# Nanobody variants modelled against mRNA interferase YoeB

Target, mRNA interferase YoeB (Terrabacteria group): MNFNTRGGLKLQIEISNKKLGKKLYDLNALSKDIGFEMAKKLKQRISELDAAENFKEYLDTGLGDPHPLVGNLDKHFGIKINKNYRLIVEPLSEKLDNNSLKKCEKVNLKGVADYHDGKCEWLIP

Starting nanobody, numbered sequentially along the chain: QLQLVESGGGLVQAGGSMRLSCAASRNISSDRMGWHRQAPGKQRELVAKILGRGISYADSVKGRFTISRDNTKNTVYLQMNSLKVEDTAVYYCAARDLAINREYWGQGTQVTVSS

Computed backbone of the complex, before any changes:
């Protein structure tokens, strides 16, 4: 998966945390940390993001039931990986209205967390 | 390994309708599916794509074409209404397997719109 290169009409995926970025390149290491099934689903979600042209297009797929988060993760979205855990992404956009997200061609991956009631318990990083 | 077979093309008069079908050799519910077309002397262009509930169209076909998927039949459709002579092209079904980031293409079906 190519997180740093935009080819054709694709959403650019950034991972500002270097430790997280290295882990996402190594499926075996990731699987040891979070289990094989969750690692597979995480890689699938990243591939789905990478296939979108902008963040609004990803949201329109409905994949992973993406929802905006609140509190400490304001301006972030949770994307379902399993019953308990979500991939946390930050669209790099000044506003989160539909028109702004249609122009949003870059997201930052923050990690995987159990998020509920405004509380975030990180699994990775 | 994924095989795609298009059908439903042919000759149609301008203003008419036609439905293309694309049969896939396995379940495609997790794939990005799309229709592309190539007119004589032109580059292949995306017409429509579908992933999950997300659908998008080229501007030239919006309001006239509809992409849909029947996951029980592993089939993707392109309903083409209000056809124009400029819609004449070979239409290709395409899939991207997002687990391995690999694209698969059908052999194409000719659509010819006469005035």
């Amino acid at each position: 998966m190519n997180f740093n290169t935009r080819g054709g009409l694709k959403l650019q995926i950034e991972i500002s945390n270097k430790k997280l970025g290295k882990k996402l390149y190594d499926l075996n290491a990731l699987s040891k940390d979070i289990g094989f099934e969750m690692a597979k689903k995480l890689k699938q979600r990243i591939s789905e993001l990478d296939a979108a042209e902008n963040f609004k297009e990803y949201l329109d797929t409905g994949l992973g039931d993406p929802h905006p988060l609140v509190g400490n993760l304001d301006k972030h979205f949770g994307i379902k990986i399993n019953k308990n855990y979500r991939l946390i992404v930050e669209p790099l956009s000044e506003k989160l209205d539909n028109n702004s997200l249609k122009k949003c061609e870059k997201v930052n991956l923050k990690g995987v967390a159990d998020y509920h009631d405004g509380k975030c318990e990180w699994l990775i990083p | 390994q994924l095989q795609l077979v298009e059908s439903g093309g042919g000759l149609v008069q301008a203003g008419g309708s036609m439905r293309l079908s694309c049969a896939a050799s396995r379940n495609i519910s997790s794939d990005r599916m799309g229709w592309h077309r190539q007119a004589p002397g032109k580059q292949r262009e995306l017409v429509a794509k579908i992933l999950g509930r997300g659908i998008s169209y080229a501007d030239s076909v919006k309001g006239r074409f509809t992409i849909s998927r029947d996951n029980t039949k592993n089939t993707v459709y392109l309903q083409m209404n209000s056809l124009k002579v400029e819609d004449t092209a070979v239409y290709y079904c395409a899939a991207r397997d997002l687990a391995i980031n690999r694209e698969y293409w059908g052999q194409g079906t000719q659509v010819t719109v006469s005035s």

All structures and effects on binding were computed, and none was tested by experiment.

## Round 1: Lys49Arg

The binder with Lys49Arg was predicted to underperform the starting design by a wide margin. In CDR2, Lys49 had formed salt bridges with target Glu53 and Glu57, whereas the variant could not be placed reliably on the target. Because arginine retains the positive charge, the site probably also depended on the size and shape of lysine.

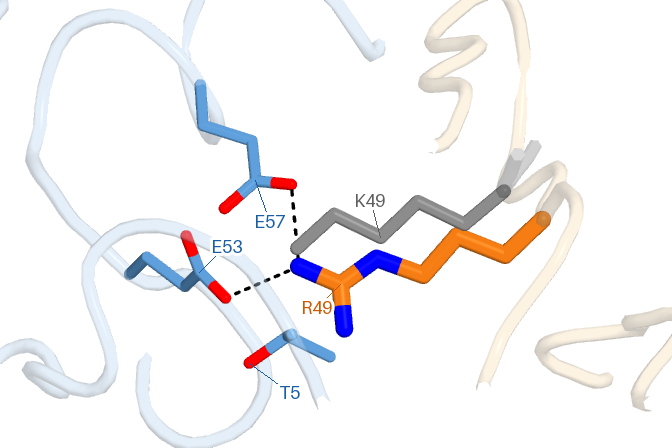
Lys49Arg, with the old side chain in gray, the new one in orange, and target Thr5, Glu53 and Glu57 in blue. In every panel, a dashed line is a polar contact in that particular model; the description keeps to bonds found in a majority of the models.

## Round 2: Arg53His

Following Arg53His, the nanobody was expected to bind less tightly than the starting design. Both residues at this CDR2 position made a backbone-to-backbone hydrogen bond with target Thr61, so the contacts did not explain the loss. The charge of arginine may have suited this acidic stretch of the target.

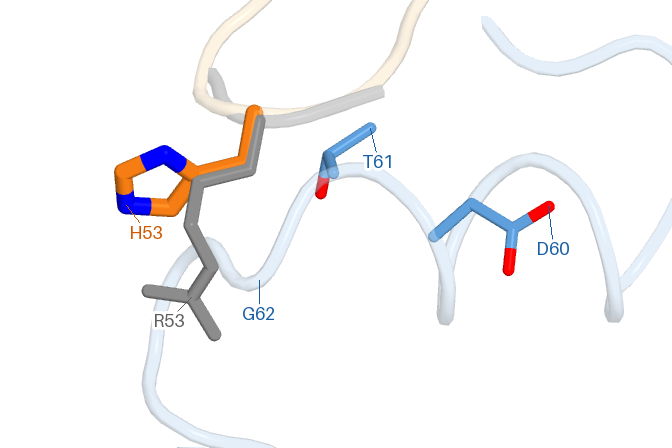
Arg53His beside target Asp60, Thr61 and Gly62.

## Round 3: Leu51Asn

Bearing Leu51Asn, the binder was predicted to bind far less strongly than the starting design. Leu51 of CDR2 had rested against target Thr61 and Leu63, and no dependable binding mode emerged with asparagine. A polar amide is costly to bury without hydrogen-bond partners and was probably a poor substitute for this nonpolar packing.

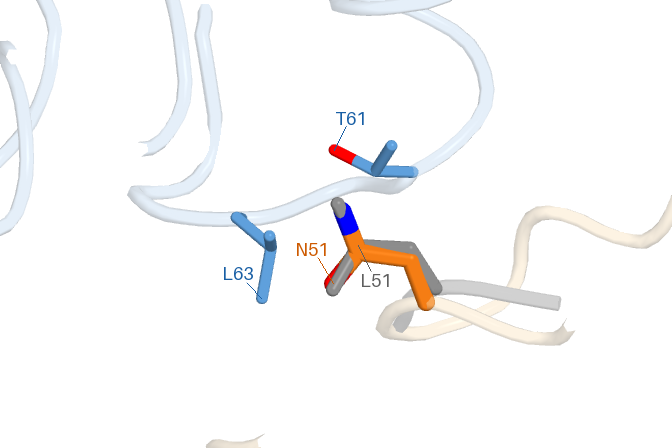
Leu51Asn with target Thr61 and Leu63.

## Round 4: Gly52Glu

When the starting design took on Gly52Glu, the result was a large loss of predicted binding. Gly52 of CDR2 had only grazed target Thr61 and Leu63, yet the placement of the variant was uncertain. The loop may have needed the small size or backbone freedom of glycine, and nearby target Glu48 may have repelled the added carboxylate.

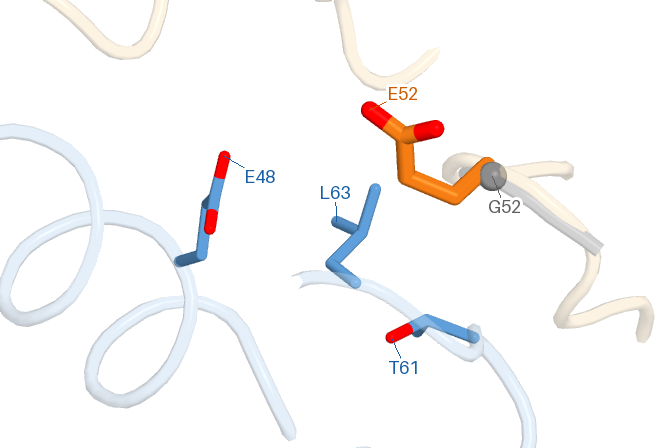
Gly52Glu laid onto the earlier design's pose, with target Glu48, Thr61 and Leu63.

## Round 5: Arg32Thr/Arg53Thr/Gly54Tyr

Computed affinity after Arg32Thr/Arg53Thr/Gly54Tyr stood far below that of the starting design. Arg32 of CDR1 had hydrogen-bonded to the backbone of target Ala51, while CDR2 residues Arg53 and Gly54 had made backbone-to-backbone bonds with target Thr61 and Asp60, respectively. The variant gave no trustworthy complex, and the loss could not be assigned to any one change.

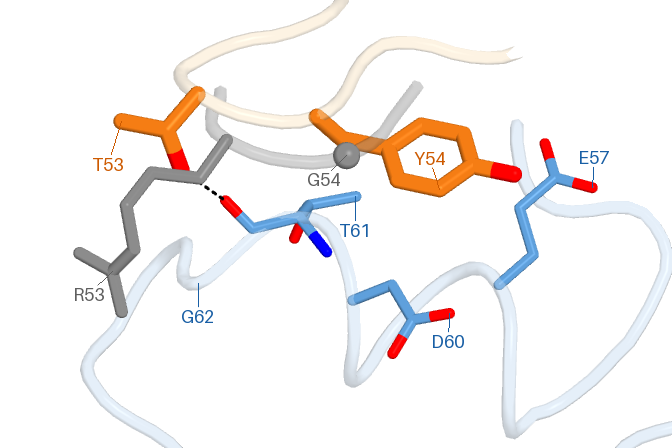
Gly54Tyr and Arg53Thr near target Glu57, Asp60, Thr61 and Gly62.

## Round 6: Glu103Asp

With Glu103Asp, the modelled hold on the target tightened relative to the starting design. Neither residue at this CDR3 position kept a steady contact with the target, so the contacts left the benefit of a shorter acidic side chain unexplained. The change was carried forward.

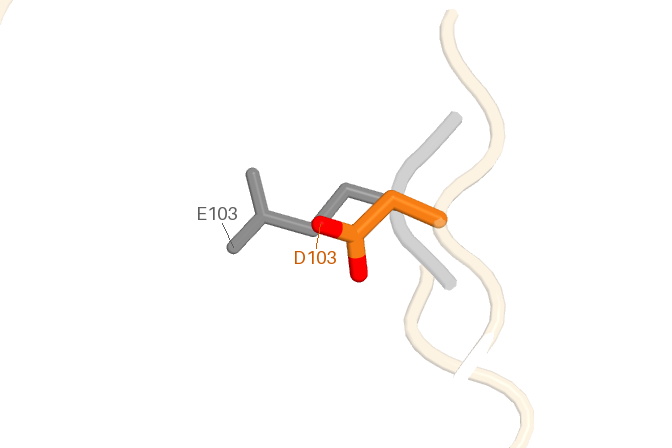
Glu103Asp, with no target residue close enough to be drawn.

## Round 7: Ala99Leu

The binder with Ala99Leu was predicted to outbind the best design so far. Ala99 of CDR3 had made no lasting contact, whereas leucine reached target Lys40. The longer side chain probably added nonpolar packing against the hydrocarbon portion of that lysine. Ala99Leu was retained alongside Glu103Asp.

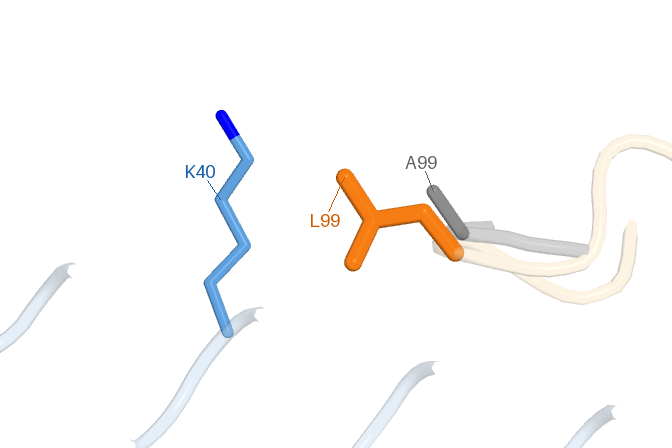
Ala99Leu beside target Lys40.

## Round 8: Gly54Ser

Following Gly54Ser, the nanobody was expected to bind about as tightly as the best design so far. The backbone hydrogen bond from this CDR2 position to target Asp60 gave way to packing against target Asp60 and Thr61. The two interactions may have been of similar value, and the variant was not adopted.

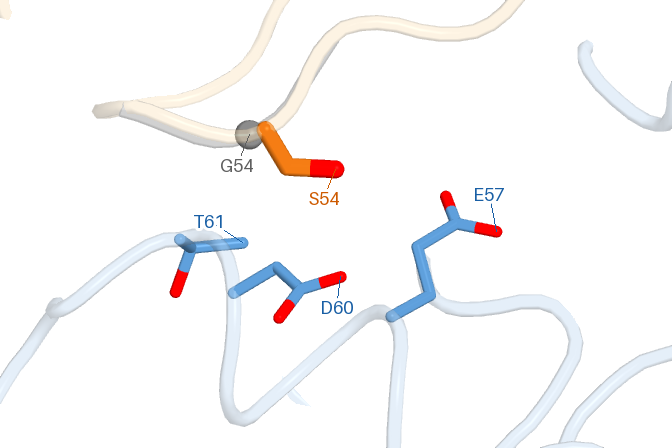
Gly54Ser with target Glu57, Asp60 and Thr61.

## Round 9: Ser30Asp/Gly34Ser/Arg96Leu

Bearing Ser30Asp/Gly34Ser/Arg96Leu, the binder had about the same predicted binding strength as the best design so far. In CDR1, position 30 lost a faint contact with target Gln44, and position 34 brushed target Thr5 instead of Phe3. In CDR3, position 96 exchanged a slight contact with target Phe3 for equally slight ones with Thr5, Arg6 and Ala51.

The binder also shifted on the target. Its Arg32 and His36 left target Phe3, Arg32 gained hydrogen bonds to target Thr5, and its Arg44 moved from target Met1 to Phe3. Gains and losses apparently balanced, and the changes were not kept.

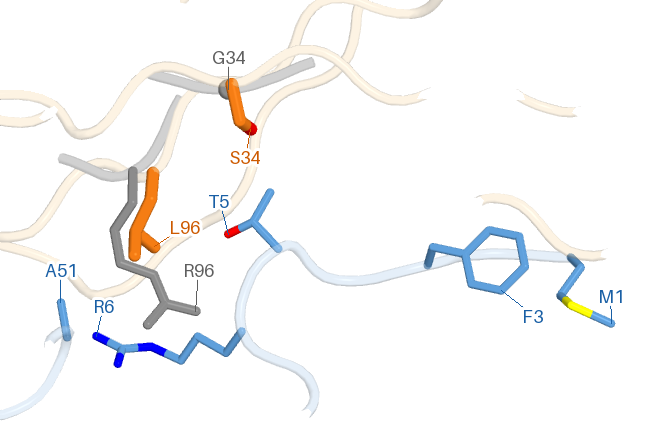
Arg96Leu and Gly34Ser with target Met1, Phe3, Thr5, Arg6 and Ala51.

## Round 10: Arg32Leu/Gly54Ser/Arg96Tyr

When the best design so far took on Arg32Leu/Gly54Ser/Arg96Tyr, predicted binding was essentially unchanged. Binder Leu32 preserved the packing of arginine against target Phe3 but lost the hydrogen bond to the Ala51 backbone. Binder Ser54 again traded a backbone bond for packing against target Asp60 and Thr61, and Tyr96 lay against target Phe3, which Arg96 had only skimmed. Binder Ser56 gained a hydrogen bond to target Glu57. The new contacts may simply have offset those lost, and the variant was set aside.

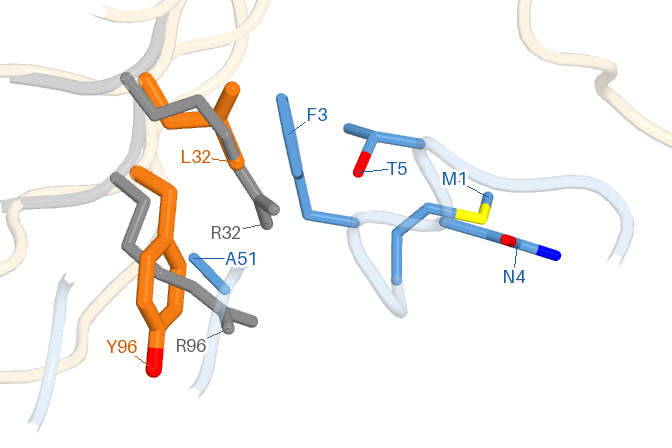
Arg32Leu and Arg96Tyr with target Met1, Phe3, Asn4, Thr5 and Ala51.

## Round 11: Gly54Arg/Ala94Val/Ala95Asp

Computed affinity after Gly54Arg/Ala94Val/Ala95Asp stood far below that of the best design so far. Binder Gly54 had bonded to the backbone of target Asp60. At the base of CDR3, Ala94 had packed against target Phe3, and Ala95 had lightly touched it. No reliable arrangement was found for the variant. Added bulk or charge beside the aromatic ring was a plausible cause, although the arginine could also have contributed.

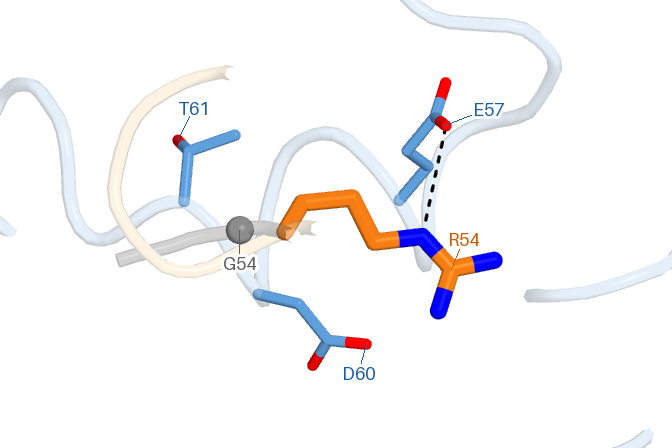
Gly54Arg near target Glu57, Asp60 and Thr61.

## Round 12: Arg96Tyr/Leu99Ala/Asp103Thr

With Arg96Tyr/Leu99Ala/Asp103Thr, the modelled hold loosened greatly relative to the best design so far. Within CDR3, Leu99 had packed against target Lys40, Arg96 had grazed target Phe3, and Asp103 had by now come into faint contact with target Met1 and Phe3. The variant's own contacts could not be established. It altered both positions that had improved the prediction in rounds 6 and 7, which probably mattered, but the share of each change was unresolved.

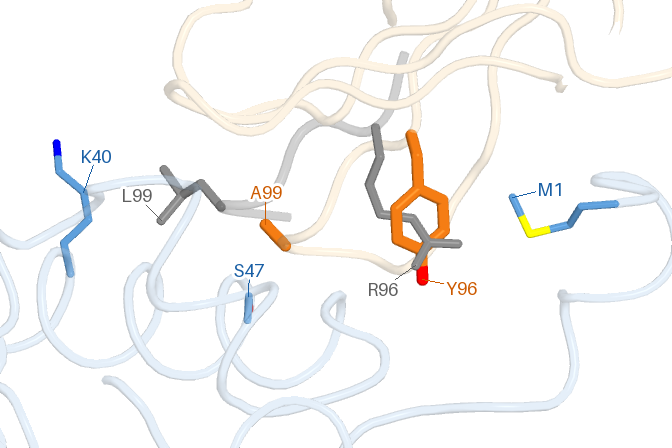
Arg96Tyr and Leu99Ala with target Met1, Lys40 and Ser47.

## Round 13: Ser56His

The binder with Ser56His was predicted to underperform the best design so far. Ser56 of CDR2 had lightly contacted target Thr5 and Glu57, whereas histidine packed against Thr5 alone. Elsewhere, binder Arg96 gained packing with target Phe3, and binder Arg44 lost its packing with target Met1. The larger ring may have disturbed the fit of the target's N-terminal segment.

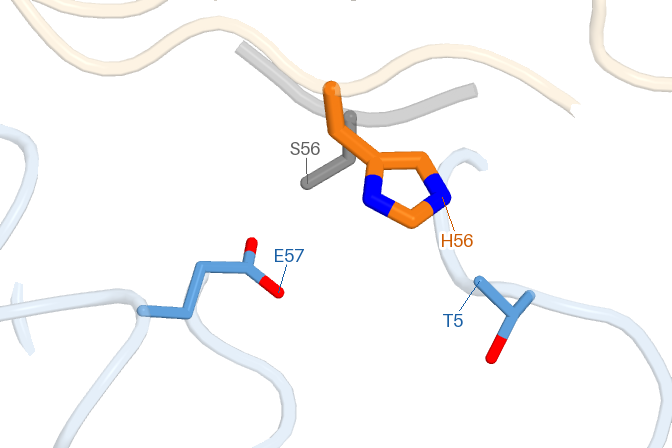
Ser56His with target Thr5 and Glu57.

## Round 14: Arg32Gln/Ala94Asp/Arg96Met

Following Arg32Gln/Ala94Asp/Arg96Met, the nanobody was expected to bind far less tightly than the best design so far. Binder Arg32 had packed against target Phe3 and Ala51 and bonded to the Ala51 backbone, whereas glutamine only brushed target Arg6 and Ala51. Binder positions 94 and 96 left target Phe3 for Arg6, which formed a salt bridge with Asp94 and packed against Met96.

In the shifted complex, binder Asp103 also paired with target Arg6, and binder Leu98 met target Ala51. However, framework residues His36, Arg44 and Leu46 lost their packing with target Phe3, Met1 and Thr5, respectively. The new salt bridges apparently could not replace the packing around the target's N terminus.

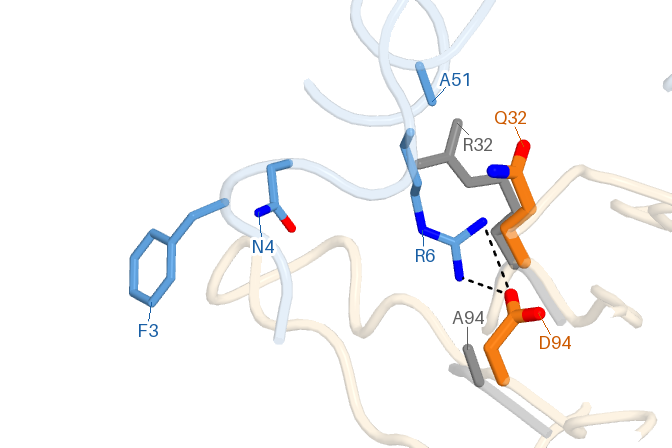
Arg32Gln and Ala94Asp with target Phe3, Asn4, Arg6 and Ala51.

## Round 15: Arg32Leu/Gly54Ser/Asn101Arg

Bearing Arg32Leu/Gly54Ser/Asn101Arg, the binder was predicted to bind more strongly than the best design so far. Asn101 of CDR3 had scarcely reached target Ser47, whereas arginine hydrogen-bonded to it and formed a salt bridge with target Asp50. As in round 10, binder Leu32 kept target Phe3 but gave up Ala51, Ser54 replaced a backbone bond with packing against target Asp60 and Thr61, and Ser56 bonded to target Glu57. Binder His36 took over from Arg44 against target Met1, and binder Lys49 gained packing with target Phe3.

The first two changes had brought no gain alongside Arg96Tyr, which suggested that Arg101 supplied the benefit, although it was never tested alone. All three changes were carried forward.

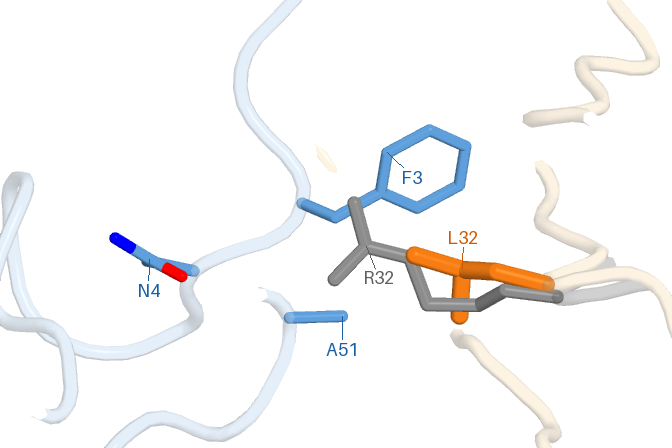
Arg32Leu with target Phe3, Asn4 and Ala51.

## Round 16: Met33Val/Leu51Tyr/Arg53Lys

When the best design so far took on Met33Val/Leu51Tyr/Arg53Lys, the result was a loss of predicted binding. Position 33 of CDR1 still grazed target Phe3, and binder Lys53 preserved the backbone bond to target Thr61. Binder Tyr51 kept the packing against target Thr61 and Leu63, extended it to Glu48, Ala51 and Ala52, and hydrogen-bonded to the Glu48 backbone. Meanwhile, binder His36 and Leu99 lost packing with target Met1 and Lys43, respectively. Accommodating the larger ring may have cost these distant contacts, but no variant isolated its effect.

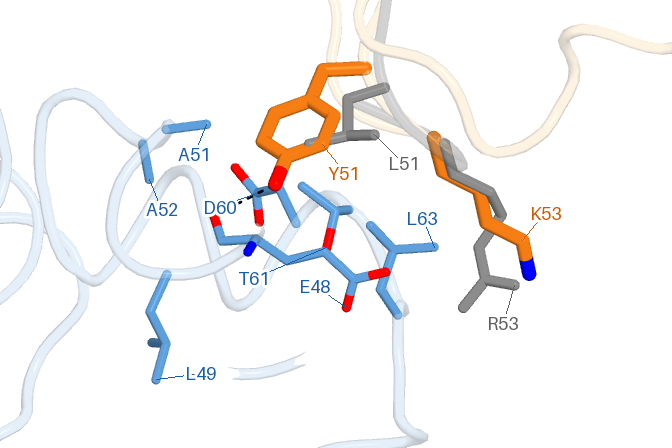
Leu51Tyr and Arg53Lys with target residues including Glu48, Ala51, Ala52, Thr61 and Leu63.

## Round 17: Gly34Trp

Computed affinity after Gly34Trp stood below that of the best design so far. Tryptophan at this CDR1 position packed against target Phe3, which glycine had hardly touched. However, binder His36 lost its packing with target Met1 and Phe3 and its hydrogen bond to the backbone of target Asn2. The bulky indole appeared to displace more useful interactions than it supplied.

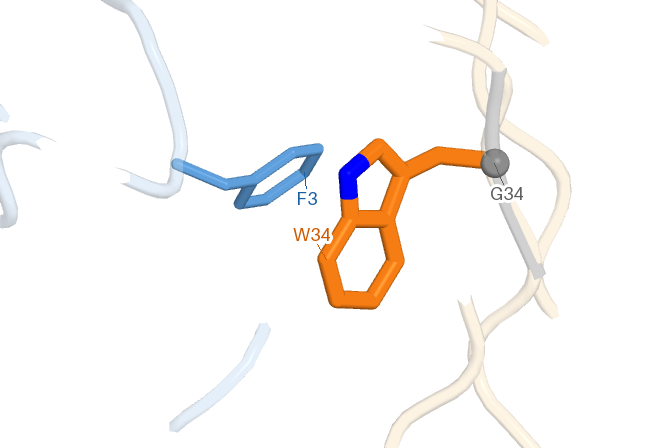
Gly34Trp beside target Phe3.

## Final design and preferences of the target

The best design overall came from round 15. It differed from the start by Arg32Leu/Gly54Ser/Ala99Leu/Asn101Arg/Glu103Asp, ranked far above it in predicted binding, and had a confidently modelled interface.

Final sequence: QLQLVESGGGLVQAGGSMRLSCAASRNISSDLMGWHRQAPGKQRELVAKILGRSISYADSVKGRFTISRDNTKNTVYLQMNSLKVEDTAVYYCAARDLLIRRDYWGQGTQVTVSS

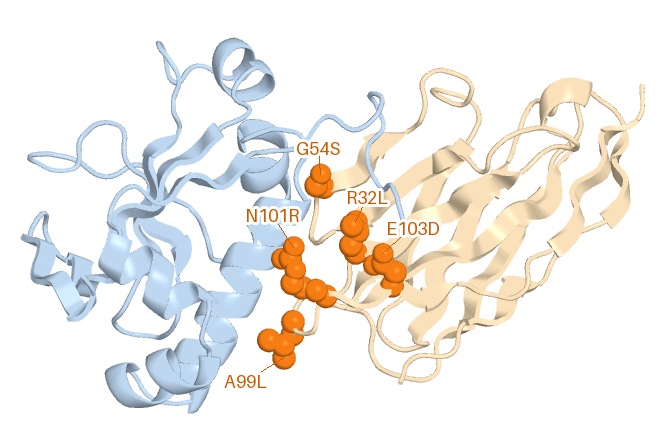
The whole final complex, with the target in pale blue, the binder in pale orange and the side chains that differ from the start as orange spheres.

In CDR2, the predictions favored lysine at position 49 to pair with target Glu53 and Glu57, leucine at 51 against target Thr61 and Leu63, and glycine at 52. Arginine was preferred to histidine at 53, glycine and serine both served at 54, and a small serine at 56 could bond to target Glu57.

In CDR3, the favored design set leucines against helical parts of the target, with binder Leu98 on target Ser47 and Glu48 and binder Leu99 on target Lys40 and Lys43. A long, positive arginine at 101 reached target Ser47 and Asp50, and aspartate was preferred to glutamate at 103.

The target's N-terminal segment, especially Met1 and Phe3, was cradled by binder Leu32, His36, Leu46, Lys49, Ala94, Arg96, Asp103 and Trp105. The predictions favored preserving this packing, with small residues at binder positions 34, 94 and 95, although the last two were varied only in combinations. They disfavored arginine at 49, asparagine at 51, glutamate at 52, and bulky or charged additions that gained contacts at the expense of the existing fit.